The target is the tRNA-binding domain of the phenylalanine--tRNA ligase beta subunit from Mesomycoplasma hyopneumoniae.

Target sequence, whose residues carry no prefix: LNEISGIKFGQILEIRKNPEADNLWICKVQFADKIREIQTTAKNVIENKQVLAFIPGSKSGNTTFLAKKLRGHISEGMLISAAELGFNKHLLNSELDQGVLVFDPIFDLESNPLK

Starting antibody Fv, numbered sequentially along the heavy (H:) and light (L:) chains: VH: EVQLVESGGGLVQPGGSLRLSCAASGFTFSDYFMNWVRQAPGKGLEWVGEILSKSKSYTTHYAESVKGRFTISRDDSKNSLYLQMNSLKTEDTAVYYCARLVKLSMDPNGEYYILGPWGQGTTVTVSS VL: DIVMTQTPLSLSVTPGQPASISCKSSQSLRLSDGKNGLNWVLQKPGQSPQRLIYEASNRYSGVPDRFSGSGSGTDFTLKISRVEAEDVGVYYCMQGLDLPTFGQGTKLEIK

The predicted pose of the binder on its target:
């Protein structure tokens, strides 16, 4: 199984549409070290909520995450859903499998999500 | 059957203008993003630009090589896509294709698009 | 922009022999469900481009099963198990995650 490392908590500051895409949103996300723009099709992202993300340098097995271009705009991370953490999609209720993991803003952004 | 037919190509002098048309049939034209792709003689395919659907406010995007000189438009009532080419240069000589852009799938991390089907192409020659 | 690099740019093959074309992207084309946003397009002599492979490995309807696509992430391969005369043309890879970009093309000829 692939090990995951380097994922971070982030807090969503702002959400705007990607005008070059069908369903992509551009989220401005505050991390402990800096703000990153991250694109998602997820409809459950909400300003001031917290998320988990791969950021540049995060790892899954032998793969290191790098920033990507999606429909004319850079994406500096990947917001994490239950599926990315290995939960069986068929065991999740419809609310939990509709998007990415979203939290009330209770976490210290410097804390390690994997502990 | 999905069909795309380009027209309007021809011979034009540098600095001139030309308008290409693409007639679409066999699908609901207004639902799809549309693209222009060109191919210079003996060369590979080069994306020229796109126009999105009405629900995306007909937003357009262009390759840097044509930005400011070319304008893409569409008339959904006529199932037609257009390319207005101004200030033409010899390097704009190419066969011009229209192609439908289709979102095949998406997940929370992105959208995946395919091009096709393609039209037969119309030839533009820019020469003194 | 996402750069698509094809090798070889030209390929001369004896009929009945296999052919292999490589495509490398400057950005991962992998989606979260394991699919890849890579397409293969064939342009036969004197014709417009036609769709060949989508999602790196799926053939479009009407494409013979001697064509197969494979690969993931940044490295992709199109294979033709037994080349036939009608396979002559230029093969392009194309990515569909950003604004479309194409590889340089690989010209396949019969020797």
């Amino acid at each position: 199984l692939n090990e995951i490392s380097g994922i971070k908590f982030g807090q969503i500051l702002e959400i705007r549409k990607n005008p070059e895409a069908d369903n992509l949103w551009i989220c401005k996300v505050q991390f402990a070290d800096k703000i990153r723009e991250i694109q998602t099709t997820a409809k459950n992202v909400i300003e001031n909520k917290q998320v988990l993300a791969f950021i540049p340098g995060s790892k899954s097995g032998n793969t290191t995450f790098l920033a990507k271009k999606l429909r004319g705009h850079i994406s500096e991370g990947m917001l994490i859903s239950a599926a990315e953490l290995g939960f069986n999609k068929h065991l999740l209720n419809s609310e939990l499998d509709q998007g990415v993991l979203v939290f009330d803003p209770i976490f210290d952004l410097e804390s390690n999500p994997l502990k | 059957e999905v069909q795309l037919v380009e027209s309007g190509g021809g011979l034009v002098q540098p600095g001139g203008s030309l308008r290409l048309s693409c007639a679409a049939s066999g699908f609901t034209f207004s639902d799809y993003f549309m693209n222009w792709v060109r191919q210079a003689p003996g060369k590979g395919l080069e994306w020229v630009g796109e126009i999105l659907s009405k629900s995306k406010s007909y937003t357009t995007h262009y390759a840097e090589s044509v930005k400011g000189r070319f304008t893409i438009s569409r008339d959904d009532s006529k199932n037609s896509l257009y390319l207005q080419m101004n200030s033409l240069k010899t390097e704009d000589t190419a066969v011009y294709y229209c192609a439908r852009l289709v979102k095949l799938s998406m997940d929370p991390n992105g959208e995946y698009y395919i091009l096709g089907p393609w039209g037969q192409g119309t030839t533009v020659t820019v020469s003194s | 922009d996402i750069v698509m690099t094809q090798t070889p740019l030209s390929l001369s093959v004896t009929p009945g022999q296999p052919a292999s074309i490589s495509c490398k992207s400057s950005q991962s084309l992998r989606l979260s469900d394991g699919k890849n946003g890579l397409n293969w397009v064939l342009q036969k002599p004197g014709q417009s481009p036609q769709r060949l492979i989508y999602e790196a490995s799926n053939r479009y309807s009407g494409v013979p099963d001697r064509f197969s696509g494979s690969g993931s992430g940044t490295d992709f391969t199109l294979k033709i198990s037994r080349v036939e005369a009608e396979d002559v043309g230029v093969y392009y890879c194309m990515q569909g995650l950003d604004l479309p970009t194409f590889g340089q093309g690989t010209k396949l000829e019969i020797k």

Every structure and every gain, loss or lack of change described here is computed rather than measured.

## Variant 1: H:G110S

H:G110, in CDR-H3, only grazes L24, T41 and L70. Changing it to serine is predicted to leave binding about the same. The serine rests against L70, but H:L52 loses its contact with E20 and H:H61 its hydrogen bond there, which may cancel the gain. Glycine stays.

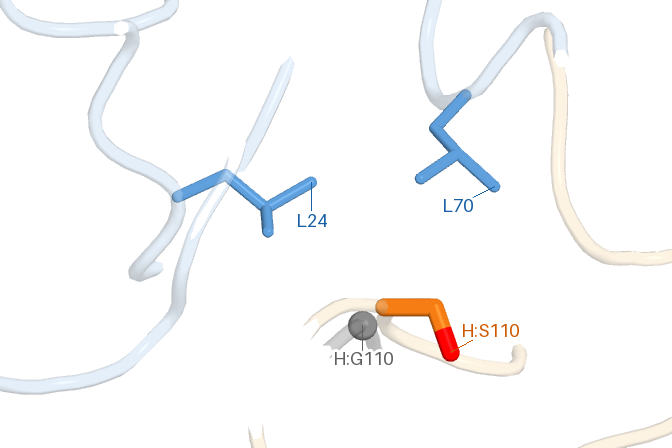
H:G110S is shown near L24 and L70, with the old side chain gray, the new one orange and target residues blue. The close-ups each come from a single predicted structure, whose polar contacts are dashed; some don't hold up in repeat predictions, and the text doesn't count them.

## Variant 2: H:K56N

In CDR-H2, H:K56 lies against D22 and hydrogen-bonds to its backbone. With asparagine here, the expected affinity is essentially unchanged. The shorter side chain bonds to the backbone of A21 instead, and H:T59 picks up P19, suggesting an even trade of contacts. The change is not kept.

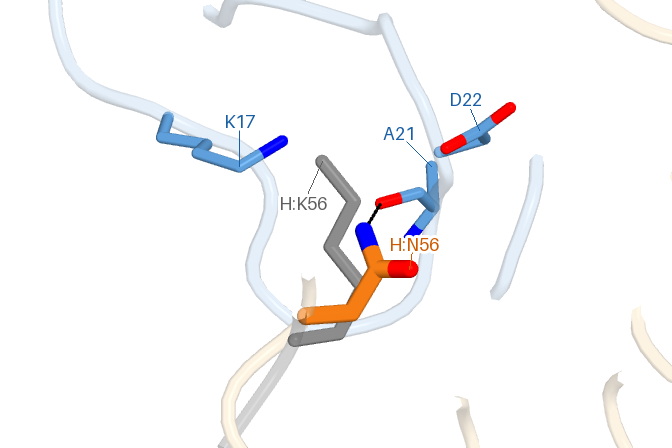
H:K56N is shown with target residues K17, A21 and D22.

## Variant 3: L:R30Y and L:L97W

Both original residues hydrogen-bond through their backbones, L:R30 of CDR-L1 to K68 and L:L97 of CDR-L3 to R71. Together, the aromatic replacements are predicted to diminish binding and are dropped.

The backbone bonds survive, while tyrosine reaches F65 and tryptophan L70. However, H:F33 and H:K56 lose contacts with D22. The bulky rings may shift the antibody on the target, though neither can be blamed alone.

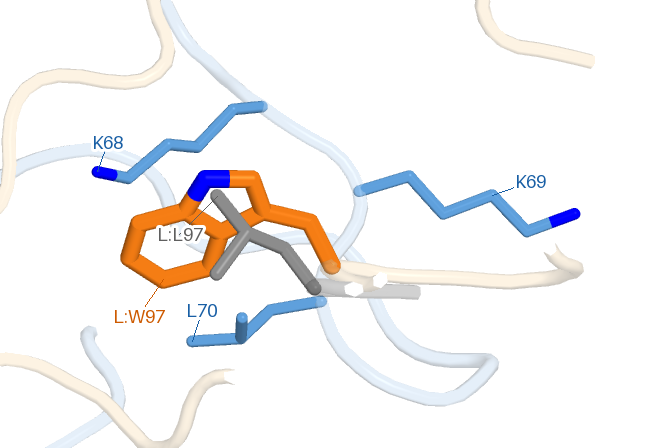
L:L97W is shown with target residues K68, K69 and L70.

## Variant 4: H:N109R

H:N109, in CDR-H3, sits against M78. The arginine variant is expected to be a much weaker binder and is discarded. Its complex cannot be modelled reliably, so its contacts are unknown. One possibility is that a long, positive side chain fits poorly so near K68.

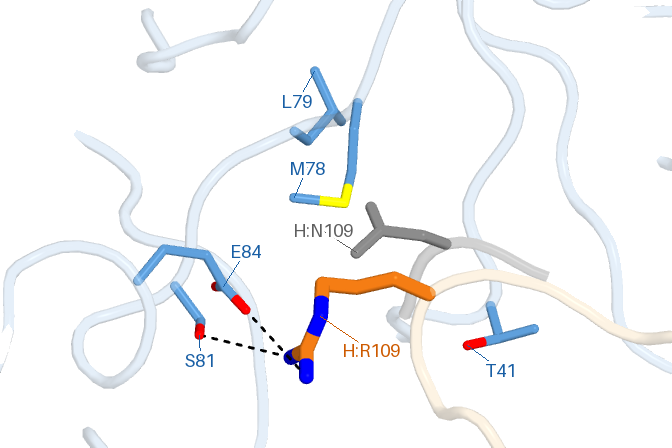
H:N109R is shown with target residues T41, M78, L79, S81 and E84.

## Variant 5: H:M106E and L:R30L

H:M106, in CDR-H3, touches N23 and T41, while the backbone of L:R30 bonds to K68. This pair of changes is predicted to boost binding, and the variant becomes the best design so far.

The glutamate keeps the T41 contact and hydrogen-bonds to N23, and H:E111 gains a bond to the L24 backbone. These polar contacts may outweigh the repulsion from nearby D22. Leucine preserves the K68 bond, which needs no arginine side chain. The credit cannot be divided between the two changes.

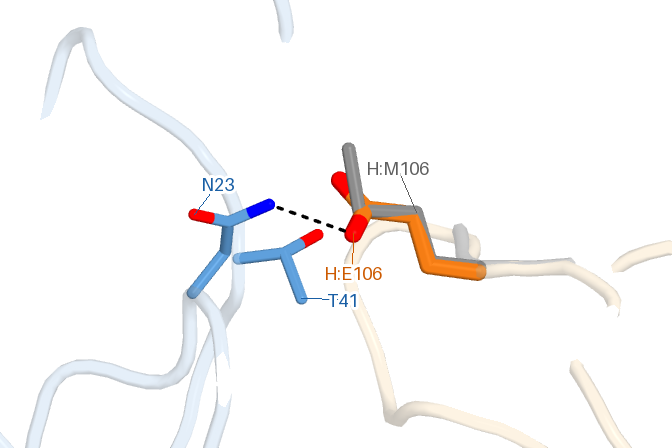
H:M106E is shown with target residues N23 and T41.

## Variant 6: H:Y113Q

H:Y113 of CDR-H3 spans two target loops, bonding to the D22 backbone and leaning on R71. Glutamine is expected to reduce affinity sharply. It loses the bond and scarcely reaches R71, and H:K56 also lets go of D22. The tyrosine, which is retained, probably supplies a reach and a flat surface that glutamine cannot match.

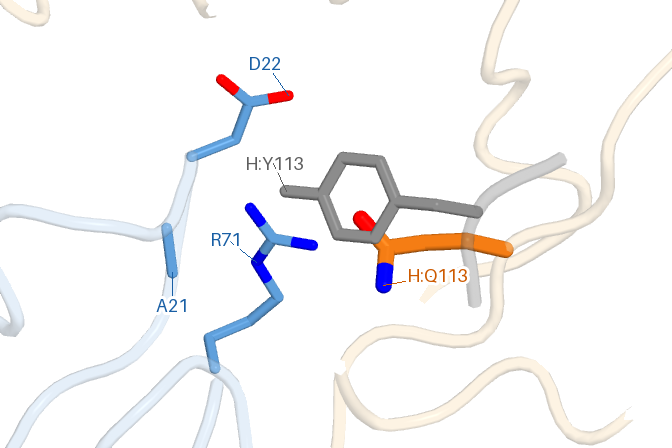
H:Y113Q is shown with target residues A21, D22 and R71.

## Variant 7: H:P108V

The backbone of H:P108, in CDR-H3, hydrogen-bonds to T40 and T41. Valine is predicted to boost binding slightly and is carried forward. Both bonds persist and no new contact explains the gain. Removing the proline ring may let the loop settle more comfortably.

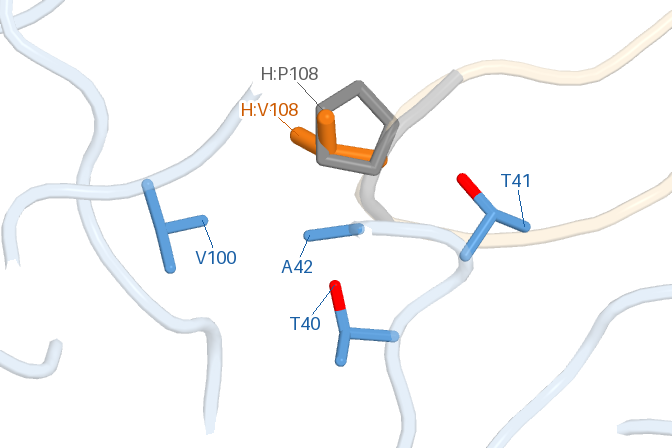
H:P108V is shown with target residues T40, T41, A42 and V100.

## Variant 8: L:L99Y

In the best design so far, L:L99 of CDR-L3 contacts R71 and G72. Tyrosine has little predicted effect on binding. It keeps both contacts and adds a hydrogen bond to E20, but D22 loses its contact with H:F33 and its salt bridge with H:K56, perhaps offsetting the benefit. Leucine remains.

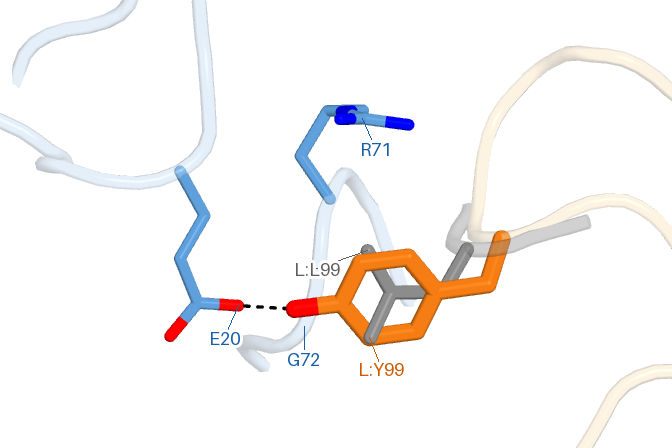
L:L99Y is shown with target residues E20, R71 and G72.

## Variant 9: H:E106N and H:E111S

H:E106 bonds to N23 and touches T41, while H:E111 bonds to the backbones of D22, N23 and L24. Both lie near the negative charge of D22. Replacing them with neutral residues is predicted to diminish binding greatly, so both glutamates stay.

No dependable structure emerges, and the two effects cannot be separated. Serine is probably too short to reproduce the backbone bonds of H:E111, a loss that could exceed any relief from charge repulsion.

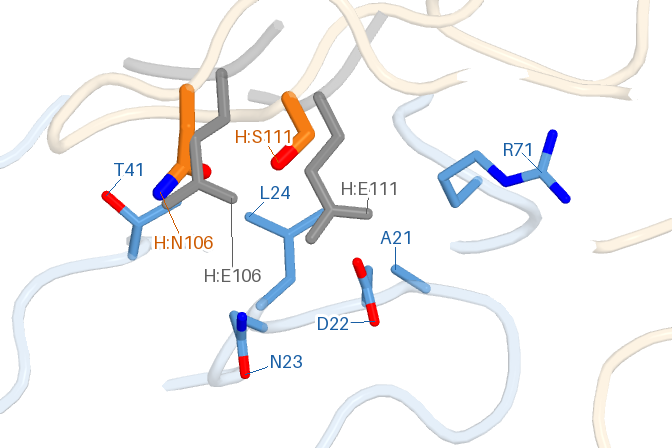
H:E111S and H:E106N are shown with target residues A21, D22, N23, L24, T41 and R71.

## Variant 10: H:V108K

H:V108 holds T40 and T41 through its backbone. The lysine variant is expected to be about as strong a binder and is not adopted. It keeps those bonds, touches S81 and forms a salt bridge with E84, but also approaches the positive K89. The charge effects may balance at a position that works mainly through its backbone.

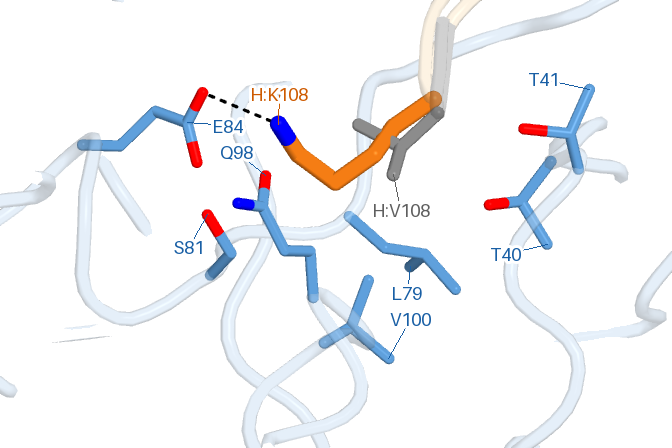
H:V108K is shown with target residues T40, T41, L79, S81, E84, Q98 and V100.

## Variant 11: H:G116D

H:G116, in CDR-H3, has no lasting contact with the target. Aspartate is expected to enhance affinity slightly, giving a new best design so far. It makes no lasting contact either, while elsewhere H:V108 gains V100 and H:K56 loses its salt bridge with D22. The benefit may be indirect, through the shape of the loop.

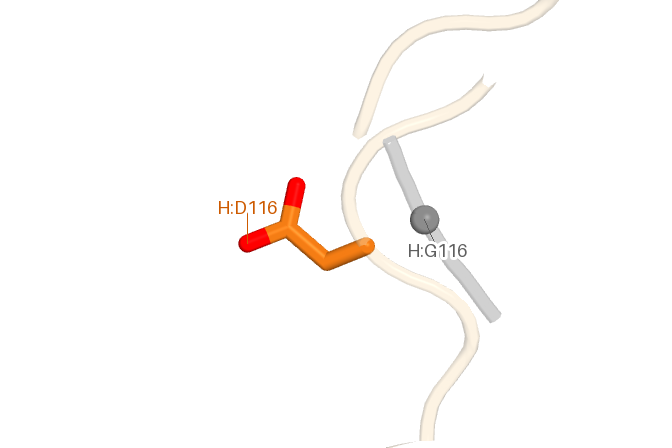
H:G116D is shown with no target residue close enough to draw.

## Variant 12: H:N109D

H:N109 still rests against M78. Changing it to aspartate leaves predicted binding about level, and asparagine is kept. Aspartate preserves the M78 contact and forms a salt bridge with K68, but L:L30 loses its bond to that lysine. Taken with the arginine result, this suggests that the site suits a compact side chain and tolerates negative charge.

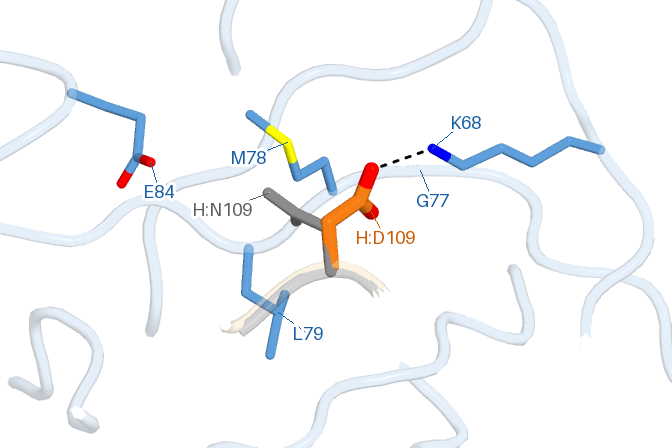
H:N109D is shown with target residues K68, G77, M78, L79 and E84.

## Variant 13: L:L99P

L:L99 now lies against G72. With proline in its place, the antibody is expected to be a weaker binder, so leucine stays. Proline only brushes R71 and G72, and H:F33 loses D22. It probably lacks the reach of leucine or tyrosine and may also distort CDR-L3.

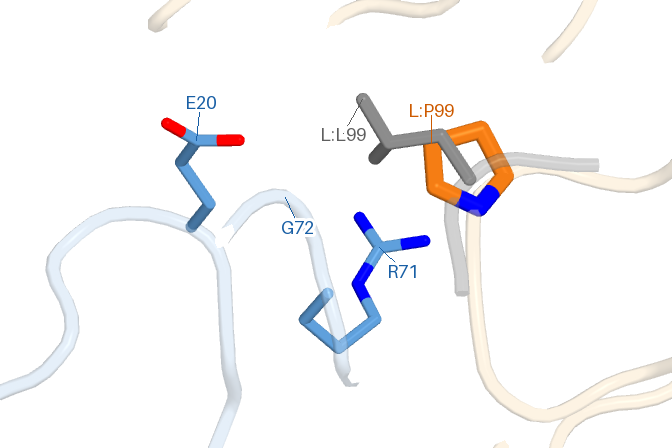
L:L99P is shown with target residues E20, R71 and G72.

## Variant 14: L:P100V

The neighbouring L:P100 makes only glancing contact with R71. Valine is expected to reduce affinity and is set aside. It has no stable target contact, L:L99 loses G72, and E20 loses H:H61 while coming near the like-charged H:E50. This proline may therefore help by shaping CDR-L3.

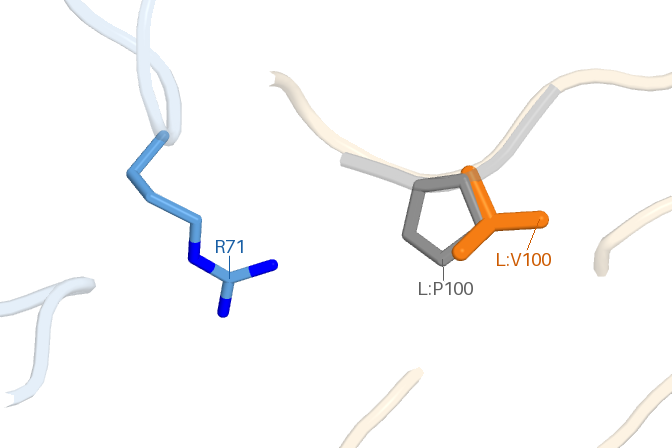
L:P100V is shown with target residue R71.

## Variant 15: H:F33Y and L:L99Y

H:F33 of CDR-H1 touches D22, and L:L99 touches G72. Placing tyrosine at both positions is predicted to make little difference to binding, and neither change is kept. L:Y99 again bonds to E20 and contacts R71 and G72, whereas H:Y33 only skims A21, D22 and R71. H:E111 also loses its bond to L24, so gains and losses may cancel.

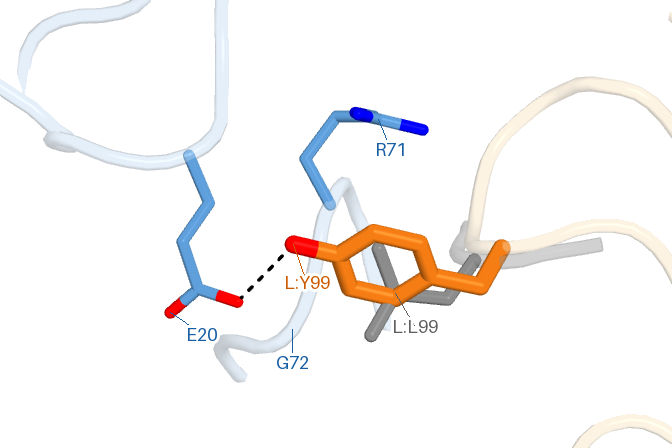
L:L99Y is shown in this double variant with target residues E20, R71 and G72.

## The final design

The best design overall is variant 11, which combines H:M106E, H:P108V, H:G116D and L:R30L. It is expected to be a much stronger binder than the starting antibody, and its interface is modelled with confidence.

Final sequence: VH: EVQLVESGGGLVQPGGSLRLSCAASGFTFSDYFMNWVRQAPGKGLEWVGEILSKSKSYTTHYAESVKGRFTISRDDSKNSLYLQMNSLKTEDTAVYYCARLVKLSEDVNGEYYILDPWGQGTTVTVSS VL: DIVMTQTPLSLSVTPGQPASISCKSSQSLLLSDGKNGLNWVLQKPGQSPQRLIYEASNRYSGVPDRFSGSGSGTDFTLKISRVEAEDVGVYYCMQGLDLPTFGQGTKLEIK

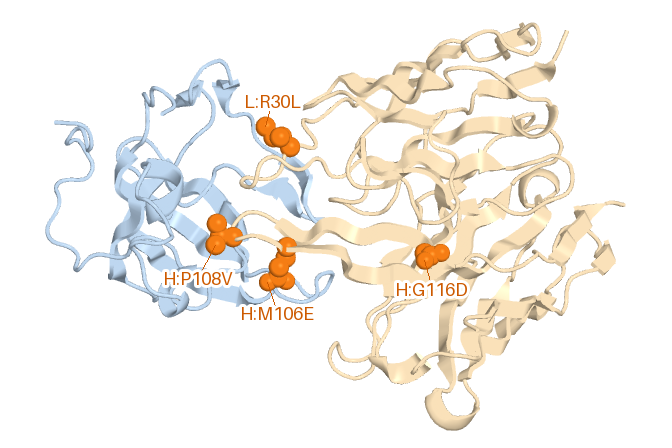
The final complex is shown with the target pale blue, the binder pale orange and the changed side chains as orange spheres.

The predictions favor a binder that grips the target's D22 to L24 loop with CDR-H3. Glutamates at H:106 and H:111 supply hydrogen bonds despite the nearby negative charge, H:K103 pairs with D22, and tyrosine at H:113 links that loop to R71. On the K68 to G72 stretch, H:E50 forms a salt bridge with R71, while L:Q27, L:L30, L:L97 and L:D98 make hydrogen bonds involving backbone atoms.

H:108 bonds through its backbone and accepts valine or lysine. H:109 suits a compact asparagine or aspartate, L:99 a leucine or tyrosine, and L:100 a proline, with aspartate slightly preferred to glycine at H:116. The predictions disfavor arginine at H:109, glutamine at H:113, proline at L:99, paired bulky aromatics at L:30 and L:97, and replacing both CDR-H3 glutamates with shorter neutral residues. New contacts tend to bring no predicted gain when they come at the cost of existing ones around D22.